Fitting a nanobody to the helical face of a DUF4259 protein

A surface built mostly of helices asks a binder to cover exposed nonpolar side chains while accommodating the polar and charged groups scattered among them. The DUF4259 domain-containing protein from a Myxococcales bacterium posed this problem with a site where tryptophan, proline and methionine lay alongside glutamine, glutamate and arginine. All structures and binding changes described here came from a computational model that assessed predicted interfaces, and none was measured.

The target sequence was: MGVWGSGNLDSDGALDAVAERSGELIERIWTALQTSTSWEADESEHDELFVDLEWLLAADAGGCLSVWNMPPLAALEPVLAMWLEGWSAYYDGLAGPEFKAERRGVIDATFQRLRELSQRRDEQRAE

The starting nanobody was: QVQLVESGGGLVQPGGSLRLSCAASGFTISSVIMGWYRQAPGKQRELVARFFDEDFNFYADSVKGRFTISGDNAKNTVYLQMNSLKPEDTAVYYCNAIYLKNPGTWKIDQYWGQGTQVTVSS

In silico complex, binder last:
């Protein structure tokens, strides 16, 4: 097992673990994006998805994420668009229209960051 | 004019197999995201499988290992091979196509077939 420095991620074993944990988190997010079925429920039904997205993006910012198993950008974009269309049609429970618009802005920003991970995945796989 | 035509449904015993076909016209299947949904009586329509090129195909947990989605660009057709069928697989199966109009606008067009009935019963 290769070790090349004293940092916590400076070994083959650590990077293998990063890749495995990254793949598990990505798969959970990817499944959730495609299988949401209860859009008419309260706003909290999406909490776990957005917690997972925060973890993914934080891991990336911290250098602890492998993008290798992200979906290709060409697969991700239609799925995100479909999710947003469903969200827009049904997210109208107890929240007012100004809150919905504000929430939409946060989601859009989150999804743009997710797109960037798939772009990097595509670039890495093209090398 | 976009059209999706499903075929291959029928009555089958538990443990049996069926192969569903979805013939597309008006677009090429390589330019869109193709998938299969199903709807059992009294339930919401649910995603079963989605065809992405190569190894990124998606399957619902309830069908993983039993169902396989595939595409034939020359015939402009997507297939769903259903093995080890169970009574809970009984539903109308719908072919679906999703076209992203413009990246960054989050706007899509969706197209649906008329459905084909699958009944798994002894």
């Amino acid at each position: 097992m290769g070790v090349w420095g004293s940092g916590n991620l400076d070994s083959d074993g650590a990077l293998d673990a990063v890749a495995e944990r990254s793949g598990e988190l990505i798969e959970r997010i990817w499944t959730a994006l495609q299988t949401s079925t209860s859009w008419e429920a309260d706003e909290s039904e999406h909490d776990e998805l957005f917690v997972d997205l925060e973890w993914l993006l934080a891991a990336d910012a911290g250098g602890c994420l492998s993008v290798w198993n992200m979906p290709p950008l060409a697969a991700l974009e239609p799925v995100l668009a479909m999710w947003l269309e469903g969200w827009s049609a049904y997210y109208d429970g107890l929240a007012g229209p100004e809150f919905k618009a504000e929430r939409r802005g946060v989601i859009d920003a989150t999804f743009q960051r997710l797109r960037e991970l798939s772009q990097r995945r595509d670039e890495q796989r093209a090398e | 004019q976009v059209q999706l035509v499903e075929s291959g449904g029928g009555l089958v015993q538990p443990g049996g197999s069926l192969r569903l076909s979805c013939a597309a016209s008006g677009f090429t299947i390589s330019s869109v995201i193709m998938g299969w949904y199903r709807q059992a009586p009294g339930k919401q329509r649910e995603l079963v499988a989605r065809f992405f090129d190569e190894d990124f195909n998606f399957y619902a947990d309830s069908v993983k290992g039993r169902f396989t989605i595939s595409g034939d660009n020359a015939k402009n057709t997507v297939y769903l091979q259903m093995n080890s069928l169970k009574p809970e697989d009984t539903a109308v199966y719908y072919c679906n196509a999703i076209y992203l109009k413009n990246p960054g606008t989050w706007k899509i067009d969706q197209y649906w077939g008329q459905g084909t009935q699958v009944t798994v019963s002894s």

Residues are numbered sequentially along each chain, not by an antibody scheme. At the outset, the binder's CDR2 and nearby framework met the target's Glu27 to Thr35 stretch and its Pro71 to Val79 region, while CDR3 lay along the helix bearing Pro78, Met82 and Glu85 and reached Phe111 and Arg115. Every swap was made in the binder, and each variant was compared with the template, the best design up to that point.

Versus the starting template, the Arg50Glu variant was predicted to be the weaker binder. Arg50, in CDR2, had formed a hydrogen bond with the target's Gln34. Glutamate kept a bond to that residue and added one to Trp30, but the binder's Phe52 lost Trp30 and its Phe58 lost Thr35. The new polar contact may not have compensated for disturbing these aromatic neighbors, and the swap was dropped.

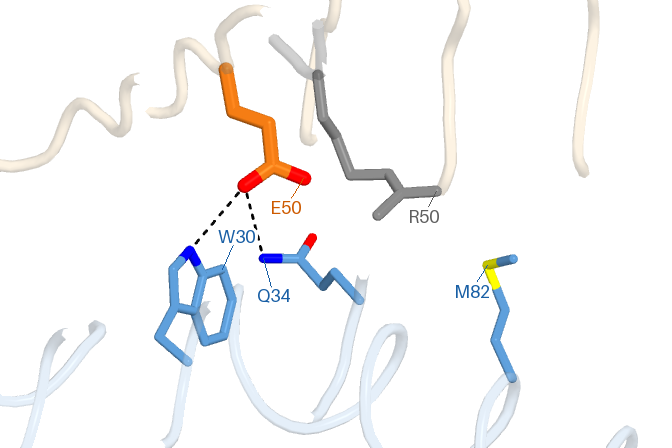
Arg50Glu beside the target's Trp30, Gln34 and Met82, with the old side chain gray, the new one orange and target residues blue. The close-ups each come from a single predicted structure, whose polar contacts are dashed; the description keeps to bonds found in a majority of the models.

What Ile33Arg + Phe52Trp + Trp106Tyr did, in the model, was reduce binding sharply. The original residues, one in each CDR, had made largely nonpolar contacts with the target: Ile33 with Pro78, Phe52 with Trp30, Ala75 and Val79, and Trp106 with a patch around Leu84. The variant could not be placed reliably, so no new contacts could be read and no single swap blamed.

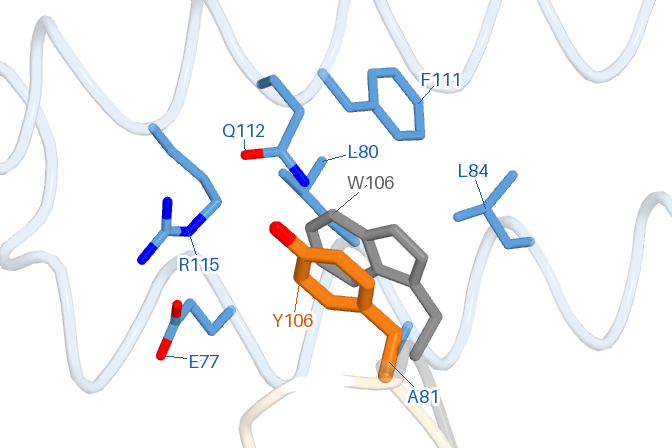
Trp106Tyr, with the variant laid onto the earlier design's pose, near the target's Leu80, Leu84, Phe111 and Arg115.

After Trp106Arg alone, the binder showed rough parity with the template in predicted affinity. The CDR3 tryptophan had covered the target's Leu80, Ala81, Leu84, Phe111 and Arg115. Arginine gave up most of that surface and formed a salt bridge with Glu77, while lying against the like-charged Arg115. An ion pair seemed to offset the lost burial, but with no net gain the template kept tryptophan.

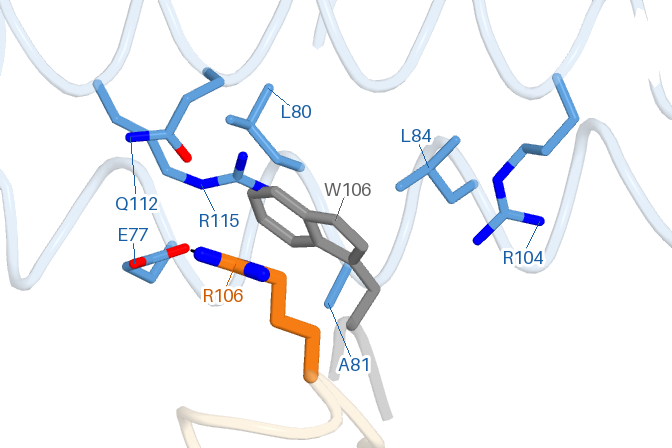
Trp106Arg among the target's Glu77, Leu80, Leu84 and Arg115.

Phe58Leu appeared to impair modelled binding severely. In CDR2, the phenyl ring had spanned the target's Thr31, Gln34 and Thr35, whereas leucine reached only Gln34. The salt bridge from the binder's Lys64 to the target's Glu27 also disappeared. Since leucine is also hydrophobic, the result suggested that this stretch of helix needed the breadth of a flat ring. Phe58 stayed.

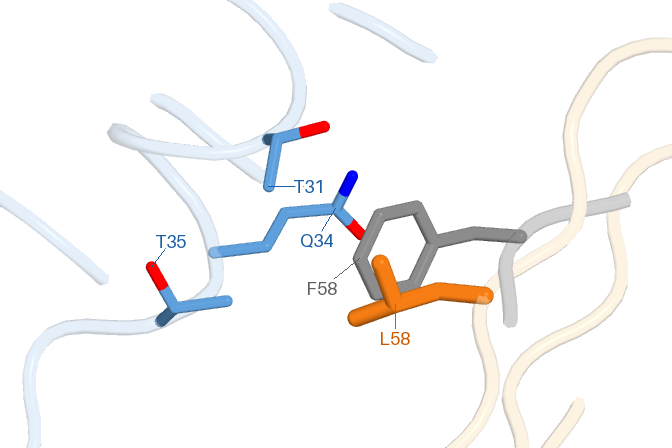
Phe58Leu against the target's Thr31, Gln34 and Thr35.

Against the template, Arg50Phe + Phe56Tyr + Ile108Tyr was expected to be a much weaker binder. Phe50 traded the hydrogen bond with the target's Gln34 for nonpolar contact with Gln34 and Met82. Tyr56 kept the hold of Phe56 on Pro71 and Pro72 and bonded to Arg121, while Tyr108 kept the contacts of Ile108 with Met82 and Glu85, adding Ala81 and a hydrogen bond to Glu85. These richer contacts did not explain the loss, which could not be assigned to one swap. None was retained.

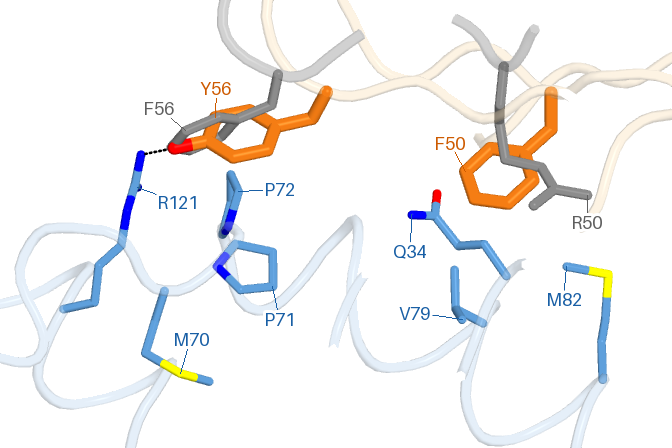
Phe56Tyr and Arg50Phe with the target's Gln34, Pro71, Pro72, Met82 and Arg121.

The computed effect of Ile33Leu + Ile98Leu + Ile108Leu was to boost binding. Residue 33, in CDR1, moved from the target's Pro78 to Ala75. In CDR3, Leu98 added Pro78 to its existing contact with Met82, and Leu108 added Pro78 and Ala81 to Met82 and Glu85. Leucine branches one carbon farther from the backbone than isoleucine, which may have let the CDR3 pair fit the helix more closely, although this variant could not apportion credit. It became the template.

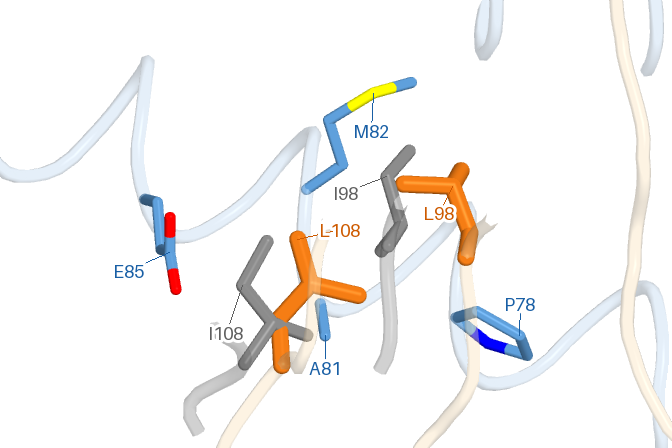
Ile108Leu and Ile98Leu along the target's Pro78, Ala81, Met82 and Glu85.

Following Leu33Ala, the binder showed a predicted gain in affinity over that new template. Leu33 had touched the target's Ala75, and alanine made no lasting contact at all. However, the binder's Phe52 shifted from Pro72 and Ala74 back to Trp30 and Val79, and its Gln110 gained a hydrogen bond to Glu85. The smaller side chain probably left room for its neighbors to settle. This variant became the template in turn.

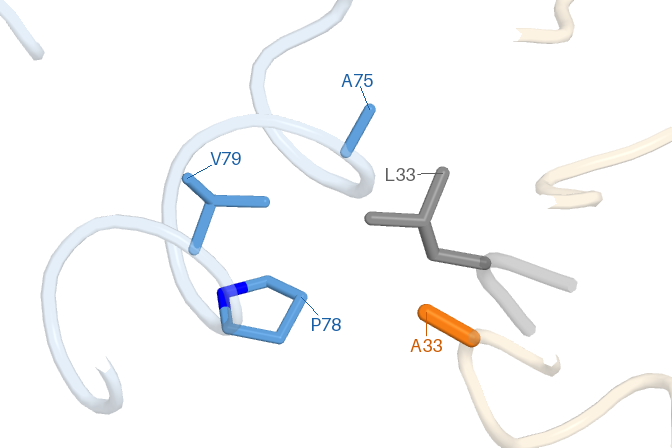
Leu33Ala opposite the target's Ala75, Pro78 and Val79.

Phe58Asn appeared, by calculation, to weaken binding greatly. Asparagine abandoned the ring's contacts with the target's Thr31, Gln34 and Thr35, and instead lay against Trp30 and formed a hydrogen bond with it. As with leucine, a smaller residue left the helix less covered, and the new bond was apparently a poor substitute. The swap was discarded.

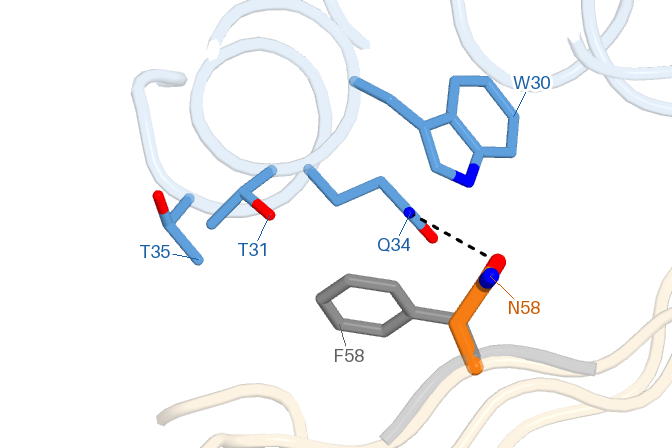
Phe58Asn near the target's Trp30, Thr31, Gln34 and Thr35.

Compared with the template, Tyr99Gly + Lys101Thr + Trp106Arg was predicted to be about as good a binder. Neither Tyr99 nor Lys101 of CDR3 had engaged the target steadily; Gly99 only grazed Pro78, and Thr101 remained uninvolved. Arg106 again exchanged the nonpolar patch for a salt bridge with Glu77, close to Arg115. The binder's Leu98 gained Val79, while Leu108 lost Pro78 and Gln110 lost its bond to Glu85. The balance fitted the earlier tolerance of arginine, and the template was unchanged.

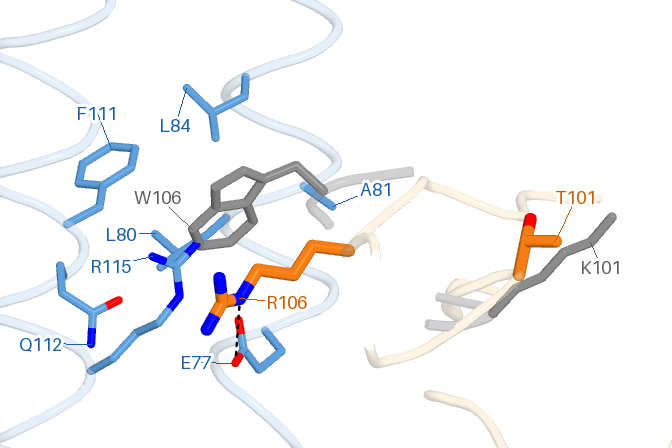
Trp106Arg and Lys101Thr, with the target's Glu77, Leu84, Phe111 and Arg115.

What Leu108Tyr did was cut predicted binding substantially. In this template, leucine had rested on the target's Pro78, Ala81 and Met82. Tyrosine let go of Pro78 and reached Glu85 with a hydrogen bond, while the binder's Gln110 lost its own bond to Glu85 and Phe52 lost Val79. The longer, rigid ring may have unsettled the fit, which would also be consistent with the earlier combination containing Tyr108. Leucine was kept.

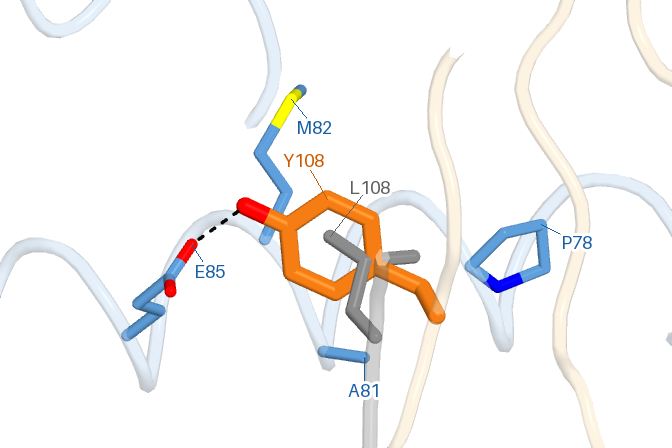
Leu108Tyr over the target's Pro78, Ala81, Met82 and Glu85.

After Arg50Lys, the binder showed a large loss in computed affinity. Lysine preserved both the positive charge and the hydrogen bond to the target's Gln34. Elsewhere, the binder's Leu100 lost Pro78, while Tyr37 gained Met82 and Phe58 gained Trp30, changes that hardly explained so large a drop. Because glutamate had also kept the bond and lost ground, the reach and flat guanidinium group of arginine may have mattered. Arg50 remained.

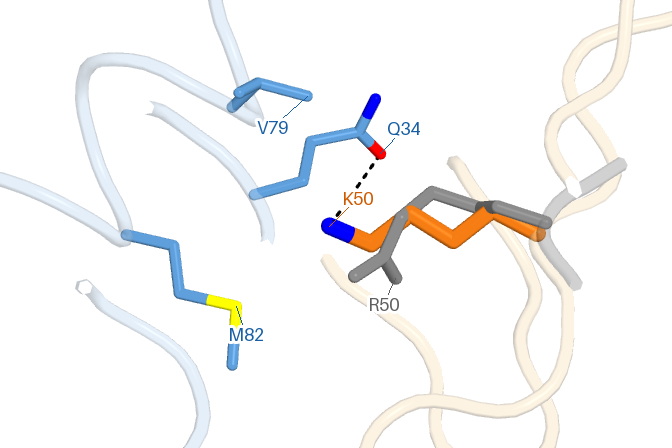
Arg50Lys next to the target's Gln34, Val79 and Met82.

Arg50Asn + Leu98Tyr + Trp106Leu appeared to impair predicted binding heavily. The swaps shortened the partner of the target's Gln34, enlarged the residue on Pro78 and Met82, and shrank the one covering Leu84 and Phe111. The model found no dependable arrangement for the complex, leaving their separate effects unknown, and the variant was set aside.

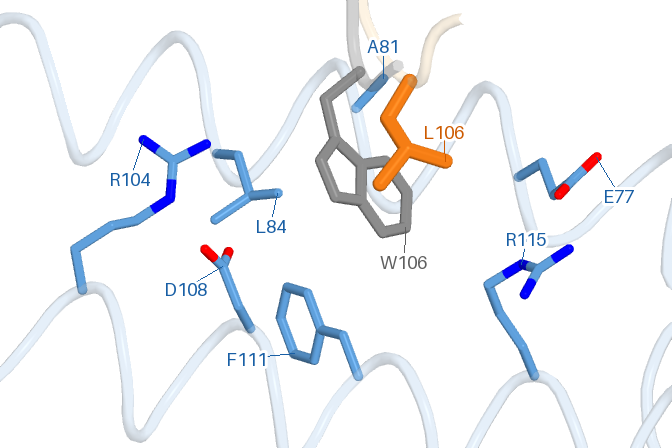
Trp106Leu, with the variant superposed on the earlier design's pose, near the target's Ala81, Leu84, Phe111 and Arg115.

Versus the template, Ala33Phe + Arg50Met + Leu98Phe was expected to bind far more weakly. Rings replaced both the uninvolved Ala33 and the leucine on the target's Pro78 and Met82, and methionine removed the polar group that had bonded to Gln34. Crowding near Pro78 was plausible, but the binding geometry was too uncertain to confirm it. These swaps were also dropped.

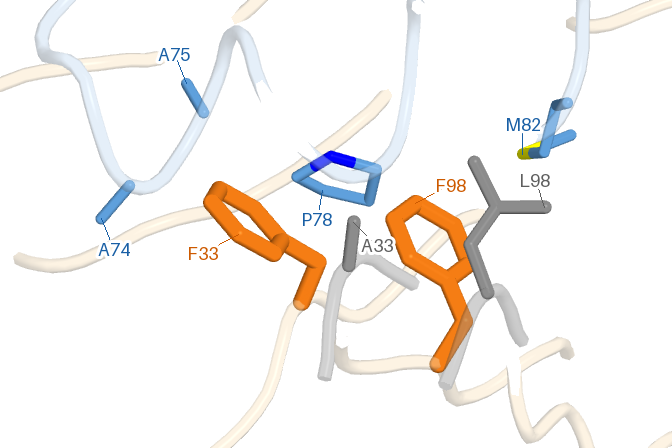
Leu98Phe and Ala33Phe with the target's Ala74, Ala75, Pro78 and Met82.

The modelled effect of Phe52Trp + Phe58Tyr + Leu98Ile was a steep reduction in binding. Trp52 kept the target's Trp30 and Ala75 but lost Val79, Tyr58 kept Thr31 and Gln34 but lost Thr35, and Ile98 still met Pro78 and Met82. The binder's Phe56 also lost Ala75, and Gln110 its bond to Glu85. The larger rings thus touched fewer target residues, hinting at a poorer fit, though neither was tested alone. The template stood.

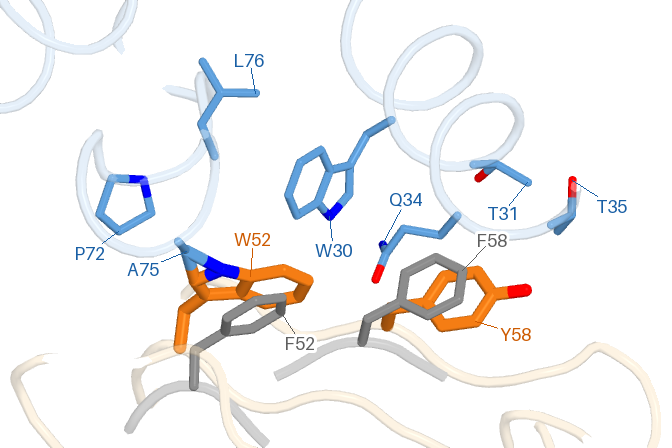
Phe52Trp and Phe58Tyr facing the target's Trp30, Thr31, Gln34, Thr35 and Ala75.

With Leu98Ile alone, the binder showed a loss in predicted affinity, though a smaller one. Both isomers touched the target's Pro78 and Met82. The binder's Gln110 lost its bond to Glu85, but that had also happened in a neutral variant, so the contacts offered no full explanation. Branching close to the backbone may have suited this position less well, and leucine was retained.

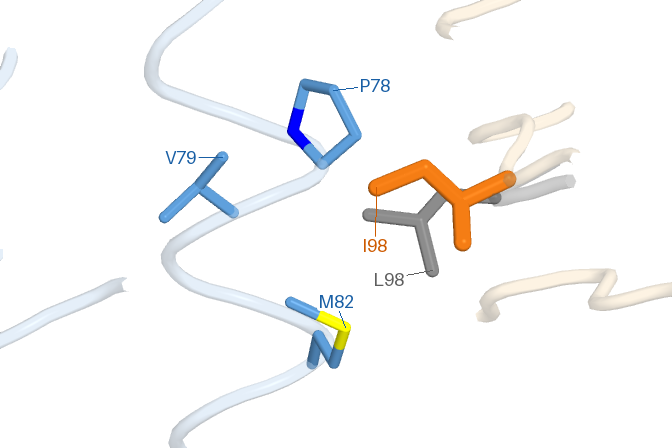
Leu98Ile beside the target's Pro78, Val79 and Met82.

Phe58Gln appeared to damage computed binding badly. With a flexible amide in place of the ring that had covered the target's Thr31, Gln34 and Thr35, the model gave no trustworthy placement. The result agreed with the leucine and asparagine variants in suggesting a need for the phenyl ring, which was kept.

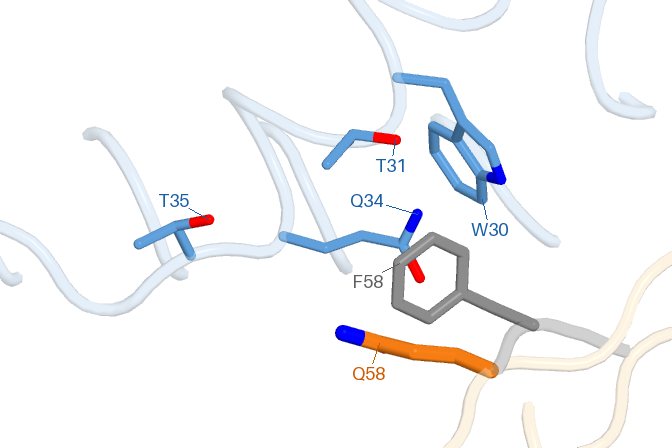
Phe58Gln with the target's Trp30, Thr31, Gln34 and Thr35.

The best design overall was therefore the template carrying Ile33Ala + Ile98Leu + Ile108Leu relative to the start. It was predicted to bind better than the starting nanobody, and its interface was modelled with confidence.

Its sequence was: QVQLVESGGGLVQPGGSLRLSCAASGFTISSVAMGWYRQAPGKQRELVARFFDEDFNFYADSVKGRFTISGDNAKNTVYLQMNSLKPEDTAVYYCNALYLKNPGTWKLDQYWGQGTQVTVSS

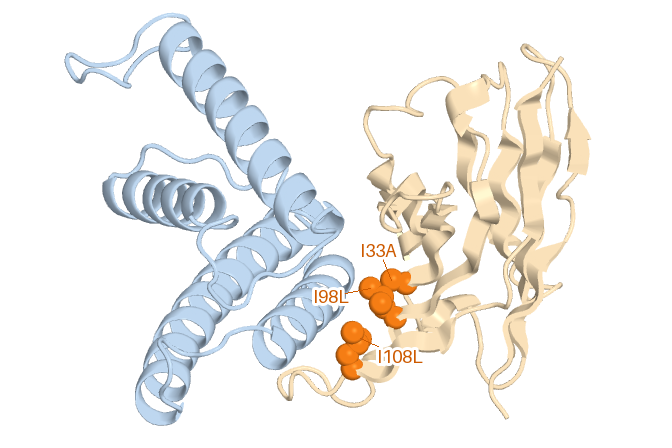
The whole final complex, with the target pale blue, the binder pale orange and side chains that differ from the start as orange spheres.

Against this target, the predictions favored a binder with Phe58 across Thr31, Gln34 and Thr35, and Arg50 bonded to Gln34. Every single swap tried at these positions lowered predicted binding. They also favored leucines at binder positions 98 and 108 over the target's Pro78 and Met82, and alanine over leucine at 33. The binder's Phe52 and Phe56 covered the target surface around Trp30, Pro72 and Ala75, although neither was varied alone. Position 106 was more permissive, accepting tryptophan on the nonpolar patch or arginine paired with the target's Glu77. The changes to avoid, on these predictions, were smaller or polar residues at 58, lysine or glutamate at 50, isoleucine at 98 and tyrosine at 108. Throughout, an added hydrogen bond was a less reliable guide to predicted binding than the fit of side chains against the helices.